Minibinder mutations against an MPN domain-containing protein

The target was an MPN domain-containing protein, possibly a single domain of the full chain. Its site combined a helical face with a nearby strand edge and the loop that followed it.

Target sequence: MCPFGIRLPILEPRVVIHEEFVKKLKTKKILIDVDVLAEIFKYFLSKSRMEAACLLRGTMAGEYLVIKDIHKCENSQGSRMHIEVEPIEFCKADKGDGYHVIGWVHSHPNMGVFMSGTDIETQLKSYQSFFPDAIAMVMDPFSKNGLEYAFFRVINEKAKKIDFDYLVRRNEGL

Starting minibinder, 65 residues: MSEDSFNLFEFLANVFRKMAGEDDDDLEYTLISQELFDEMAEALRKSDNPEEIKQAIKEFREKLR

A model of the two together, with the target as the first chain:
């Protein structure tokens, strides 16, 4: 079984952020590539009303956790109310490209954005135990008021929302 | 390509990419605040009118200065 959050030599991230933006960001915030959000949403829509998950891949840039890619957990089947990410997904998330598993996202189809007791336990035992800064994302692609999502960490056994901002690639790829 | 699977994030990424197409050649990314992103997304959700969308894009371009 591949270890979650493999500690390989960290390649310098190719995130170049204006210095004035850096001064405005006071805490360990999440930065997420909007193209990654698009991929997550598309994947969760393809799973209809069944819960689905992706592993979040990225790196640290200073004190920011930067989400740059995903691994779609297609070997992990969900139900209407639950999904469990299979260990093989962590092995498959290793692409040899310098990014690491830094968290996960799962869908709550028309259930709202929150972390259940089971989600909190999973975040602690399977993510934060190996990488303390790991992030949990929850998305409800079918909310009646439109798409909802949020980022969480578990602190003192409670889910705490983590602030985030967006990155838009200046070019459509490398 | 499927018109049945409209993806707001793909659309917004393209909008912001076009806005940032001016002369900041050294940047790999543009940082967009949650507040600005949410404002643009809400404006687009309320309208199917191409002219209202073009106007919204013009207004948000001015906010990216």
């Amino acid at each position: 079984m591949c270890p979650f959050g493999i500690r390989l030599p960290i390649l310098e991230p190719r995130v170049v952020i204006h210095e004035e933006f850096v001064k405005k960001l006071k805490t360990k915030k999440i930065l997420i590539d909007v193209d990654v959000l698009a991929e997550i949403f598309k994947y969760f829509l393809s799973k209809s009303r069944m819960e689905a998950a992706c592993l979040l891949r990225g790196t640290m840039a200073g004190e920011y956790l930067v989400i740059k890619d995903i691994h779609k957990c297609e070997n992990s089947q969900g139900s209407r109310m639950h999904i469990e990410v299979e260990p093989i997904e962590f092995c498959k998330a290793d692409k040899g490209d310098g990014y690491h598993v830094i968290g996960w996202v799962h869908s709550h189809p028309n259930m709202g954005v929150f972390m259940s007791g089971t989600d909190i336990e999973t975040q602690l035992k399977s993510y934060q135990s190996f990488f303390p800064d790991a992030i949990a994302m929850v998305m409800d692609p079918f909310s009646k008021n439109g798409l909802e999502y949020a980022f969480f960490r578990v602190i003192n056994e409670k889910a705490k929302k983590i602030d985030f901002d967006y990155l838009v690639r200046r070019n459509e790829g490398l | 390509m499927s018109e049945d699977s409209f993806n707001l994030f793909e659309f917004l990424a393209n909008v912001f990419r076009k806005m940032a197409g001016e002369d900041d050649d050294d940047l790999e990314y543009t940082l967009i605040s949650q507040e600005l992103f949410d404002e643009m997304a809400e404006a687009l959700r309320k309208s199917d009118n191409p002219e209202e969308i073009k106007q919204a894009i013009k207004e948000f371009r001015e906010k990216l200065r």

On the target, the helical face ran from Val34 to Leu45, the strand from Phe164 to Arg169, and the loop included Arg170 and Asn171. The binder's first helix lay on the helical face, while its strand paired with the target's.

All structures were computed, and each effect on binding reflects a prediction model's assessment of the interface, not a measurement. Every mutant was built on and compared with the best design up to that point, called the template. Mutations always refer to the binder.

The first mutant combined Gly21 to Ser with Asp25 to Ser and was more likely to bind, by the model. Neither original residue had kept steady contact with the target. Ser21, in the first helix, now grazed the target's Arg170 and Asn171, and Ser25, in the following loop, grazed Arg170. A backbone hydrogen bond to Arg170 also moved from the binder's Asp24 to its Leu27. These light contacts hardly explained the gain. The mutant became the template.

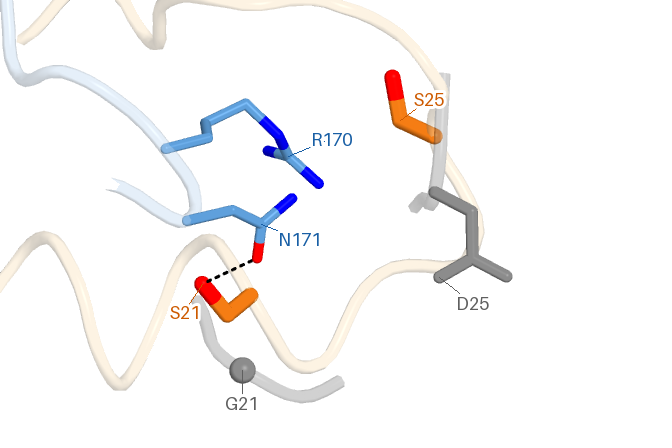
Gly21 to Ser and Asp25 to Ser near the target's Arg170 and Asn171, with old side chains gray, new ones orange and target residues blue. In every panel, a dashed line is a polar contact in that particular model; the text counts only contacts that most of the models share.

Arg17 to Met, in the first helix, was predicted to be strongly deleterious. The arginine had formed a salt bridge with the target's Asp35, hydrogen-bonded to the backbone of Arg169 and rested against Arg170. With methionine, the model could not place the binder reliably. Methionine is long but uncharged, which suggested that the guanidinium group was needed to link the target's helix and strand.

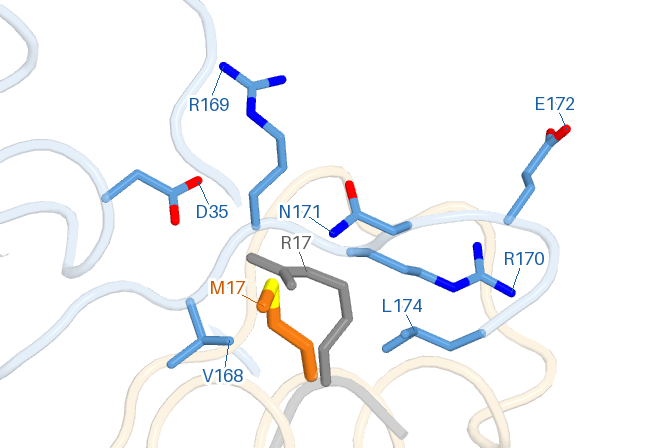
Arg17 to Met, with the target's Asp35 and the stretch from Val168 to Glu172.

Ala20 to Glu together with Gln34 to Ser ranked far lower, and the binder's position became uncertain. Ala20 had sat against the target's Arg170 and hydrogen-bonded to it through the backbone. Gln34, in the second helix, had lain on the target's Phe164 and Tyr166, with a backbone hydrogen bond to Asp165. Glutamate may have crowded the first spot, or serine may have left the aromatic rings uncovered.

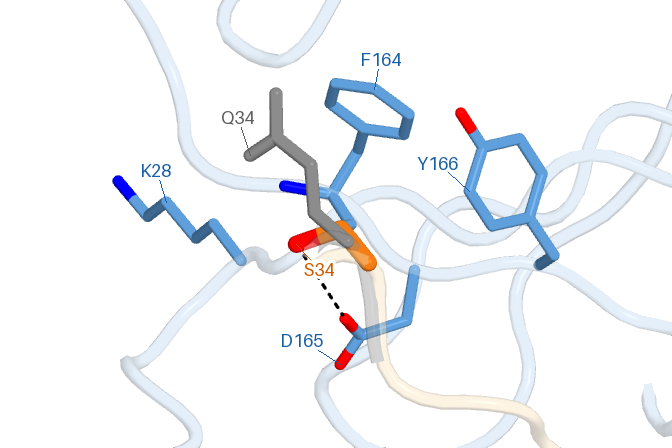
Gln34 to Ser, with the target's Lys28, Phe164, Asp165 and Tyr166.

A mutant carrying Leu27 to Thr, Gln34 to Glu, Leu64 to Ala and Arg65 to Gln was less likely to bind, by the model. Thr27 kept the backbone bond to the target's Arg170 but leaned on Val16 instead of His18. Glu34 retained the glutamine's contacts and added a salt bridge to the target's Lys28, yet it also came near Asp163, where repulsion may have offset that gain. The binder's C-terminal pair hardly met the target before or after.

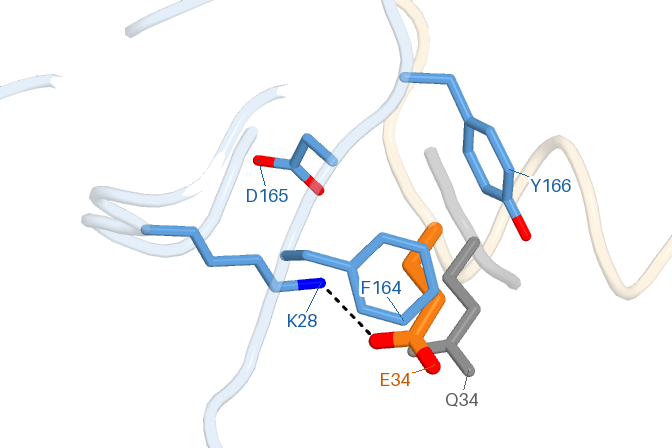
Gln34 to Glu beside the target's Lys28, Phe164, Asp165 and Tyr166.

Arg17 to Glu, Gln34 to Ile, Arg45 to Ile and Arg65 to Met were jointly predicted to be highly deleterious. No dependable complex emerged. Arg45 had only brushed the target's Asn145 and Leu147, and Arg65 had made no lasting contact. The likeliest cause was the acid replacing Arg17 opposite the target's Asp35, though the branched isoleucine replacing Gln34 could have contributed.

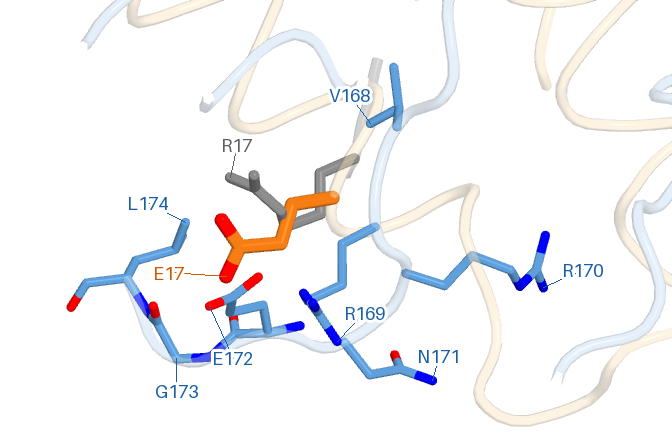
Arg17 to Glu, laid onto the template's pose, with the target's residues from Val168 to Leu174.

Glu28 to Pro, in the loop just before the binder's strand, ranked higher. The backbone hydrogen bond to the target's Arg170 survived, and the neighbours shifted. The binder's Leu27 reached the target's Phe21, while its Tyr29 left Lys68 and Arg169 to touch Ile17 and hydrogen-bond to the backbone of Val16. Proline restricts the backbone, so it may have held the loop in a shape suited to strand pairing. This mutant took over as the template.

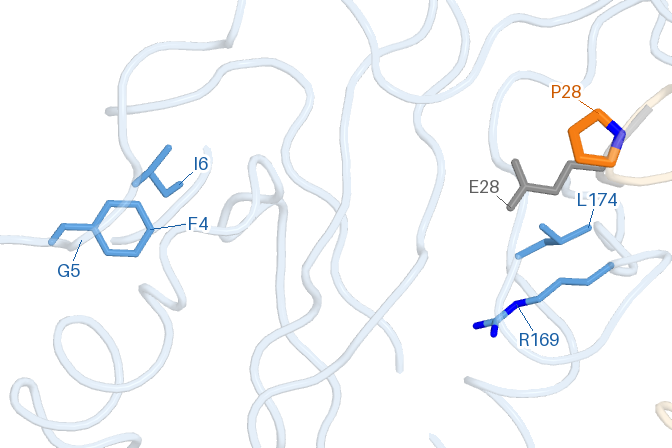
Glu28 to Pro, with the target's Phe4, Gly5, Ile6, Arg169 and Leu174.

Combining Phe6 to Ala, Leu31 to Gln, Glu35 to Gln and Arg45 to Met made binding much less likely, by the model. The binder had no well-defined placement. Its Leu31 had nestled among the target's Phe21, Leu25, Leu31 and Leu167, an oily patch that would poorly suit an amide. The mutations also removed Glu35's salt bridge to the target's Lys28, Arg45's hydrogen bond to the Asn145 backbone and Phe6's light touch on Phe41, so no single cause could be assigned.

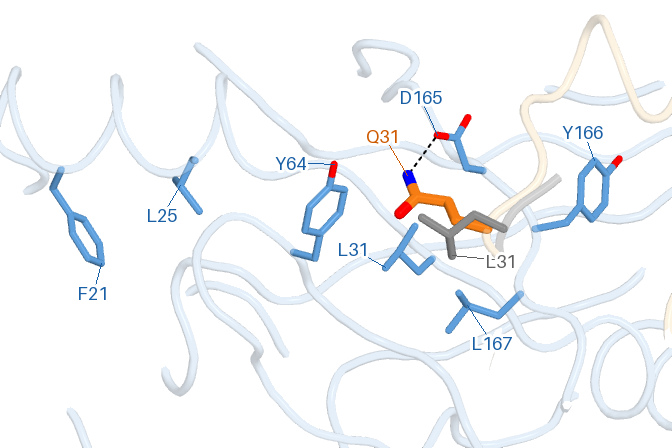
Leu31 to Gln among the target's Phe21, Leu25, Leu31 and Leu167.

Ile32 to Leu with Gln34 to Tyr ranked much lower. In the binder's strand, Leu32 stayed paired with the target's Tyr166 and added side-chain contact with Tyr166 and Val168. Tyr34 kept its backbone bond to Asp165 and its contact with Tyr166, but exchanged Phe164 for Lys28. The binder's Tyr29 lost its hydrogen bonds to the target's Val16 and His18 backbone. The bulky new ring or leucine's weaker strand preference might have been responsible.

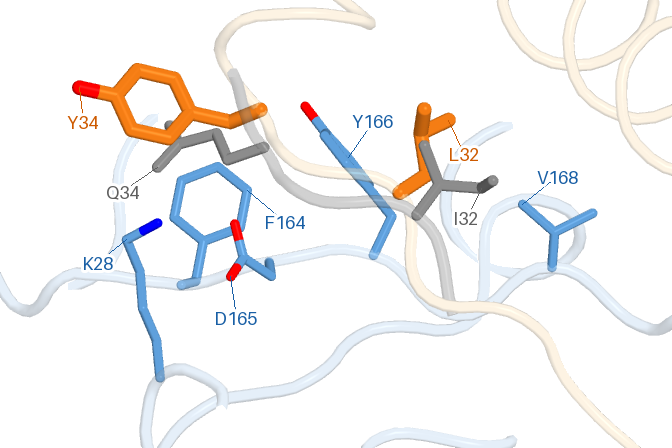
Gln34 to Tyr and Ile32 to Leu, with the target's Lys28, Phe164, Tyr166 and Val168.

The set of Glu10 to Asp, Ala13 to Ile, Leu31 to Ile and Gln34 to Lys was predicted to be beneficial. Asp10 gave up a faint contact with the target's Ala38, while Ile13 offered Val34 a larger nonpolar side chain. Ile31 stayed on the target's Phe21, Leu25 and Leu31 but left Leu167, and Lys34 preserved the glutamine's contacts. The first helix also resettled, bringing the binder's Ser2 onto Phe142 and Phe6 onto Phe41 and Lys42, as Asn7 lost its contacts. Fuller helix packing and a strand-favoring isoleucine were both plausible reasons. All these mutations entered the template.

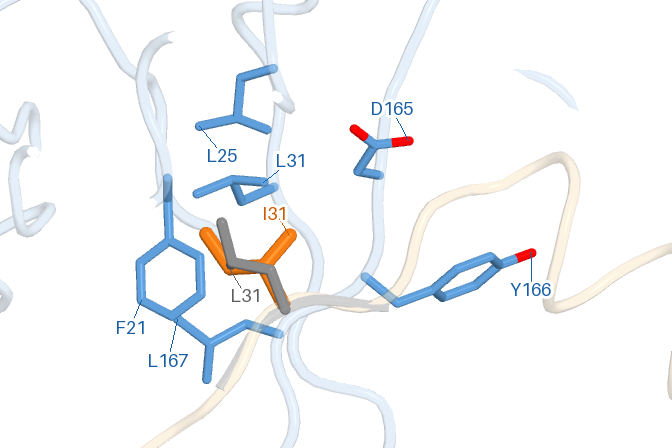
Leu31 to Ile, with the target's Phe21, Leu25, Leu31 and Leu167.

Phe9 to Trp, Ser25 to Gln, Pro28 to Asp and Lys34 to Leu together ranked far below the template. Trp9 stayed on the target's Leu37 and Ala38 but traded Phe41 and Leu147 for Val34, suggesting that the larger ring fitted this hollow badly. Gln25 lost the serine's hydrogen bond to Arg170. Asp28 and Leu34 kept the earlier contacts, although removing the proline may have loosened the loop.

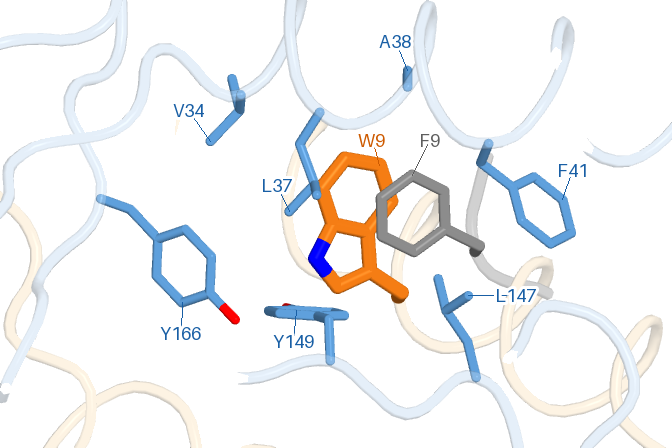
Phe9 to Trp, with the target's Val34, Leu37, Ala38, Phe41 and Leu147.

With Arg17 to Asp, Leu27 to Ser, Tyr29 to His and Lys34 to Arg, the binder was far less likely to bind, by the model. Its position could not be predicted with confidence. Again an acid had replaced the salt-bridge partner of the target's Asp35. Smaller, more polar residues had also replaced Leu27, which had touched the target's His18 and Phe21, and Tyr29, which had covered Ile17, Phe21 and Leu167. Arg34 could not be judged separately.

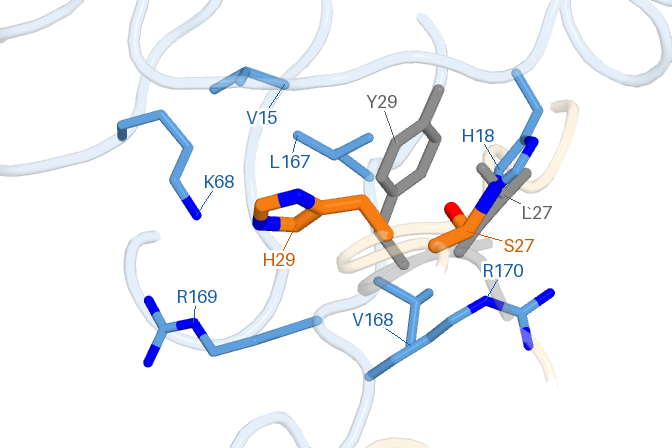
Tyr29 to His and Leu27 to Ser, with the target's His18, Lys68, Leu167 and Arg170.

Ile32 to Leu, this time alone, was predicted to be deleterious. Both residues paired with the backbone of the target's Tyr166 and touched Val168, and leucine even added packing against Tyr166. The contacts therefore did not explain the loss. Isoleucine's branched beta carbon favors an extended backbone, which may have mattered more.

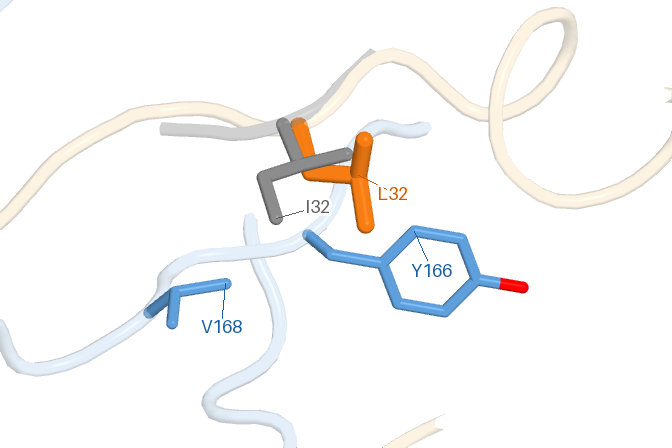
Ile32 to Leu beside the target's Tyr166 and Val168.

Phe6 to Met paired with Glu35 to Arg ranked lower. Met6 remained on the target's Phe41 and Leu45 but no longer reached Lys42. Arg35, in the second helix, escaped the glutamate's like-charge approach to the target's Asp165, but lost the salt bridge to Lys28 and found no new partner. Either the missing ring or the charge reversal could have accounted for the drop.

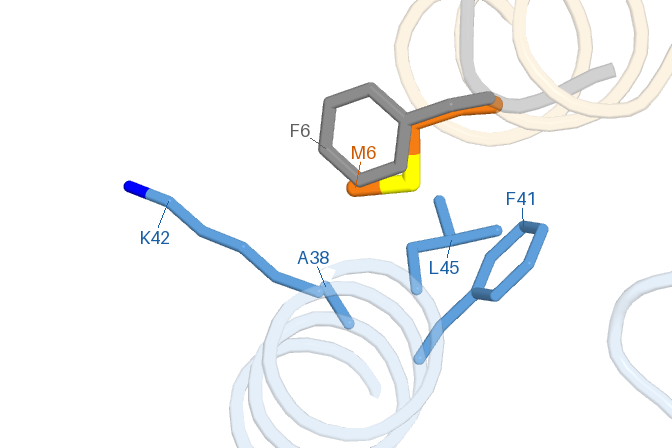
Phe6 to Met, with the target's Ala38, Phe41, Lys42 and Leu45.

For Phe16 to Val with Phe37 to Arg, the prediction was strongly deleterious. Val16, in the first helix, touched the target's Val168 more firmly than the phenylalanine had, and Arg37, in the second, still lay on Tyr166. Elsewhere, the binder's Ser2 left Phe142 and its Ser25 lost the bond to Arg170. The local contacts said little, but the rings may have supported the binder's own core, and arginine put a charge in a largely nonpolar setting.

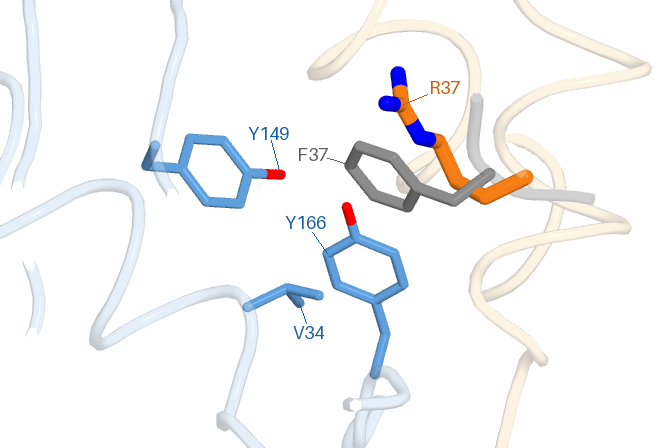
Phe37 to Arg, with the target's Val34, Tyr149 and Tyr166.

Ile31 to Val was predicted to be roughly neutral. Valine kept the target's Phe21 and Leu25 and lost its Leu31. A slightly smaller side chain, still nonpolar and beta-branched, appeared sufficient for this patch. The template retained isoleucine.

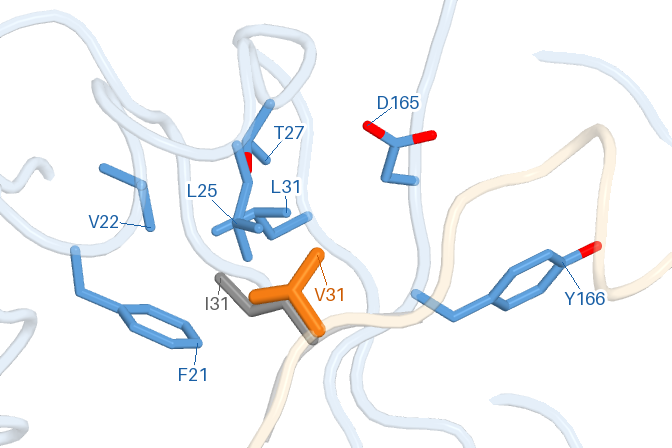
Ile31 to Val, with the target's Phe21, Leu25 and Leu31.

The mutant with Phe16 to Tyr, Thr30 to Phe, Ile32 to Val and Arg45 to Val ranked much lower. Tyr16 packed on the target's Val168, and Phe30 and Val32 maintained the strand pairing. However, Val32 no longer reached Val168, Val45 lost a slight contact with Asn145, and the binder's Tyr29 lost its backbone bond to Arg170. Thinner packing along the strand or a poorly accommodated new ring may have contributed.

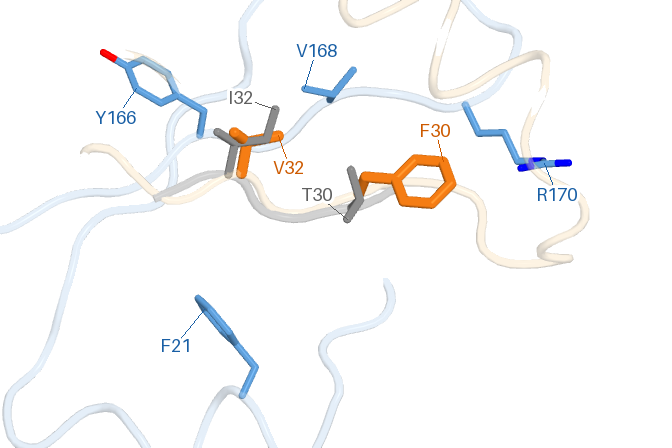
Thr30 to Phe and Ile32 to Val, with the target's Phe21, Tyr166, Val168 and Arg170.

Phe9 to Leu, Ser25 to Asn, Leu27 to Asp and Ala56 to Val gave a mutant that was more likely to bind, by the model. Leu9 matched the phenylalanine's contacts with the target's Leu37, Ala38, Phe41 and Leu147. Asn25 lay against Arg170 in place of the serine's hydrogen bond. Asp27 left His18 and Phe21 but kept its backbone bond to Arg170, whose charge may have favored a nearby acid. Val56 stayed outside the interface. The binder's Phe6 gained Ala38, and its Arg17 regained the bond to the Arg169 backbone. Its Tyr29 lost the bonds to the target's Val16 and His18, so these seemed dispensable. The mutant became the template.

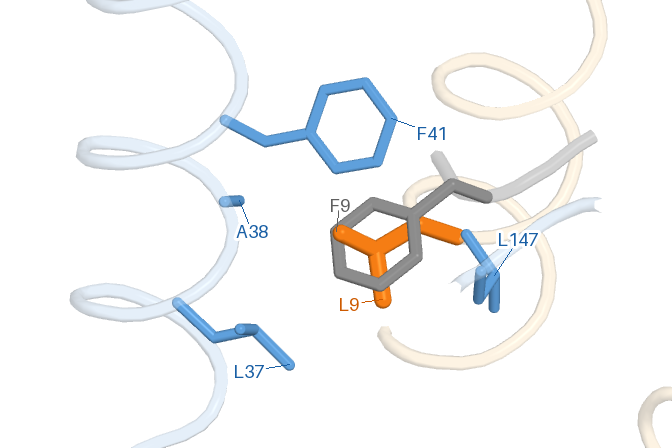
Phe9 to Leu, with the target's Leu37, Ala38, Phe41 and Leu147.

That mutant was the best design overall. It ranked far higher than the starting binder and had a confidently predicted interface.

Final sequence: MSEDSFNLLDFLINVFRKMASEDDNDDPYTIISKELFDEMAEALRKSDNPEEIKQVIKEFREKLR

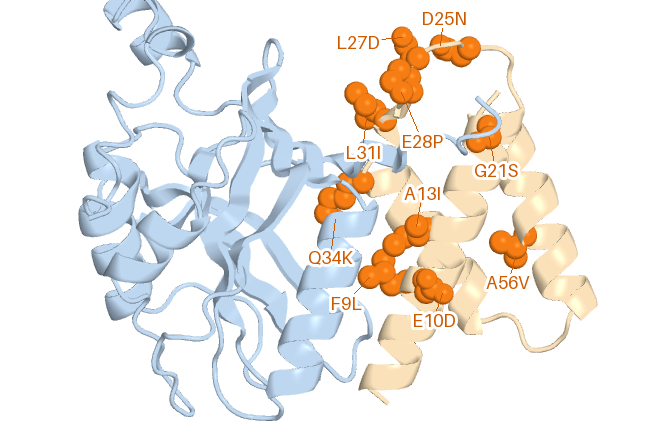
The final complex, with the target pale blue, the binder pale orange and side chains that differ from the start shown as orange spheres.

The predictions favored a binder that covered the target's helical face with nonpolar side chains: Phe6 across Phe41, Lys42 and Leu45, leucine or phenylalanine at position 9 by Leu37 and Leu147, and Ile13 on Val34. They also favored Arg17 opposite the target's Asp35, since every mutant lacking it lost a reliable placement.

Along the target's strand, the preferred design paired Thr30 with Val168 and Ile32 with Tyr166, and kept Tyr29 over Leu167. Binder position 31 suited a nonpolar, beta-branched residue, and position 32 suited isoleucine better than leucine. Pro28 and a polar, partly acidic loop were favored around the target's Arg170. Lys34 and Phe37 lay on the target's Tyr166, with Lys34 also covering Phe164.

On the binder, the clearest things to avoid were replacing Arg17 and putting leucine at position 32. Tryptophan at 9, glutamate at 20, glutamine at 31, arginine at 35 or 37, and replacements for Phe6, Phe16 or Tyr29 appeared only in lower-ranked combinations, so the predictions argued against them less firmly.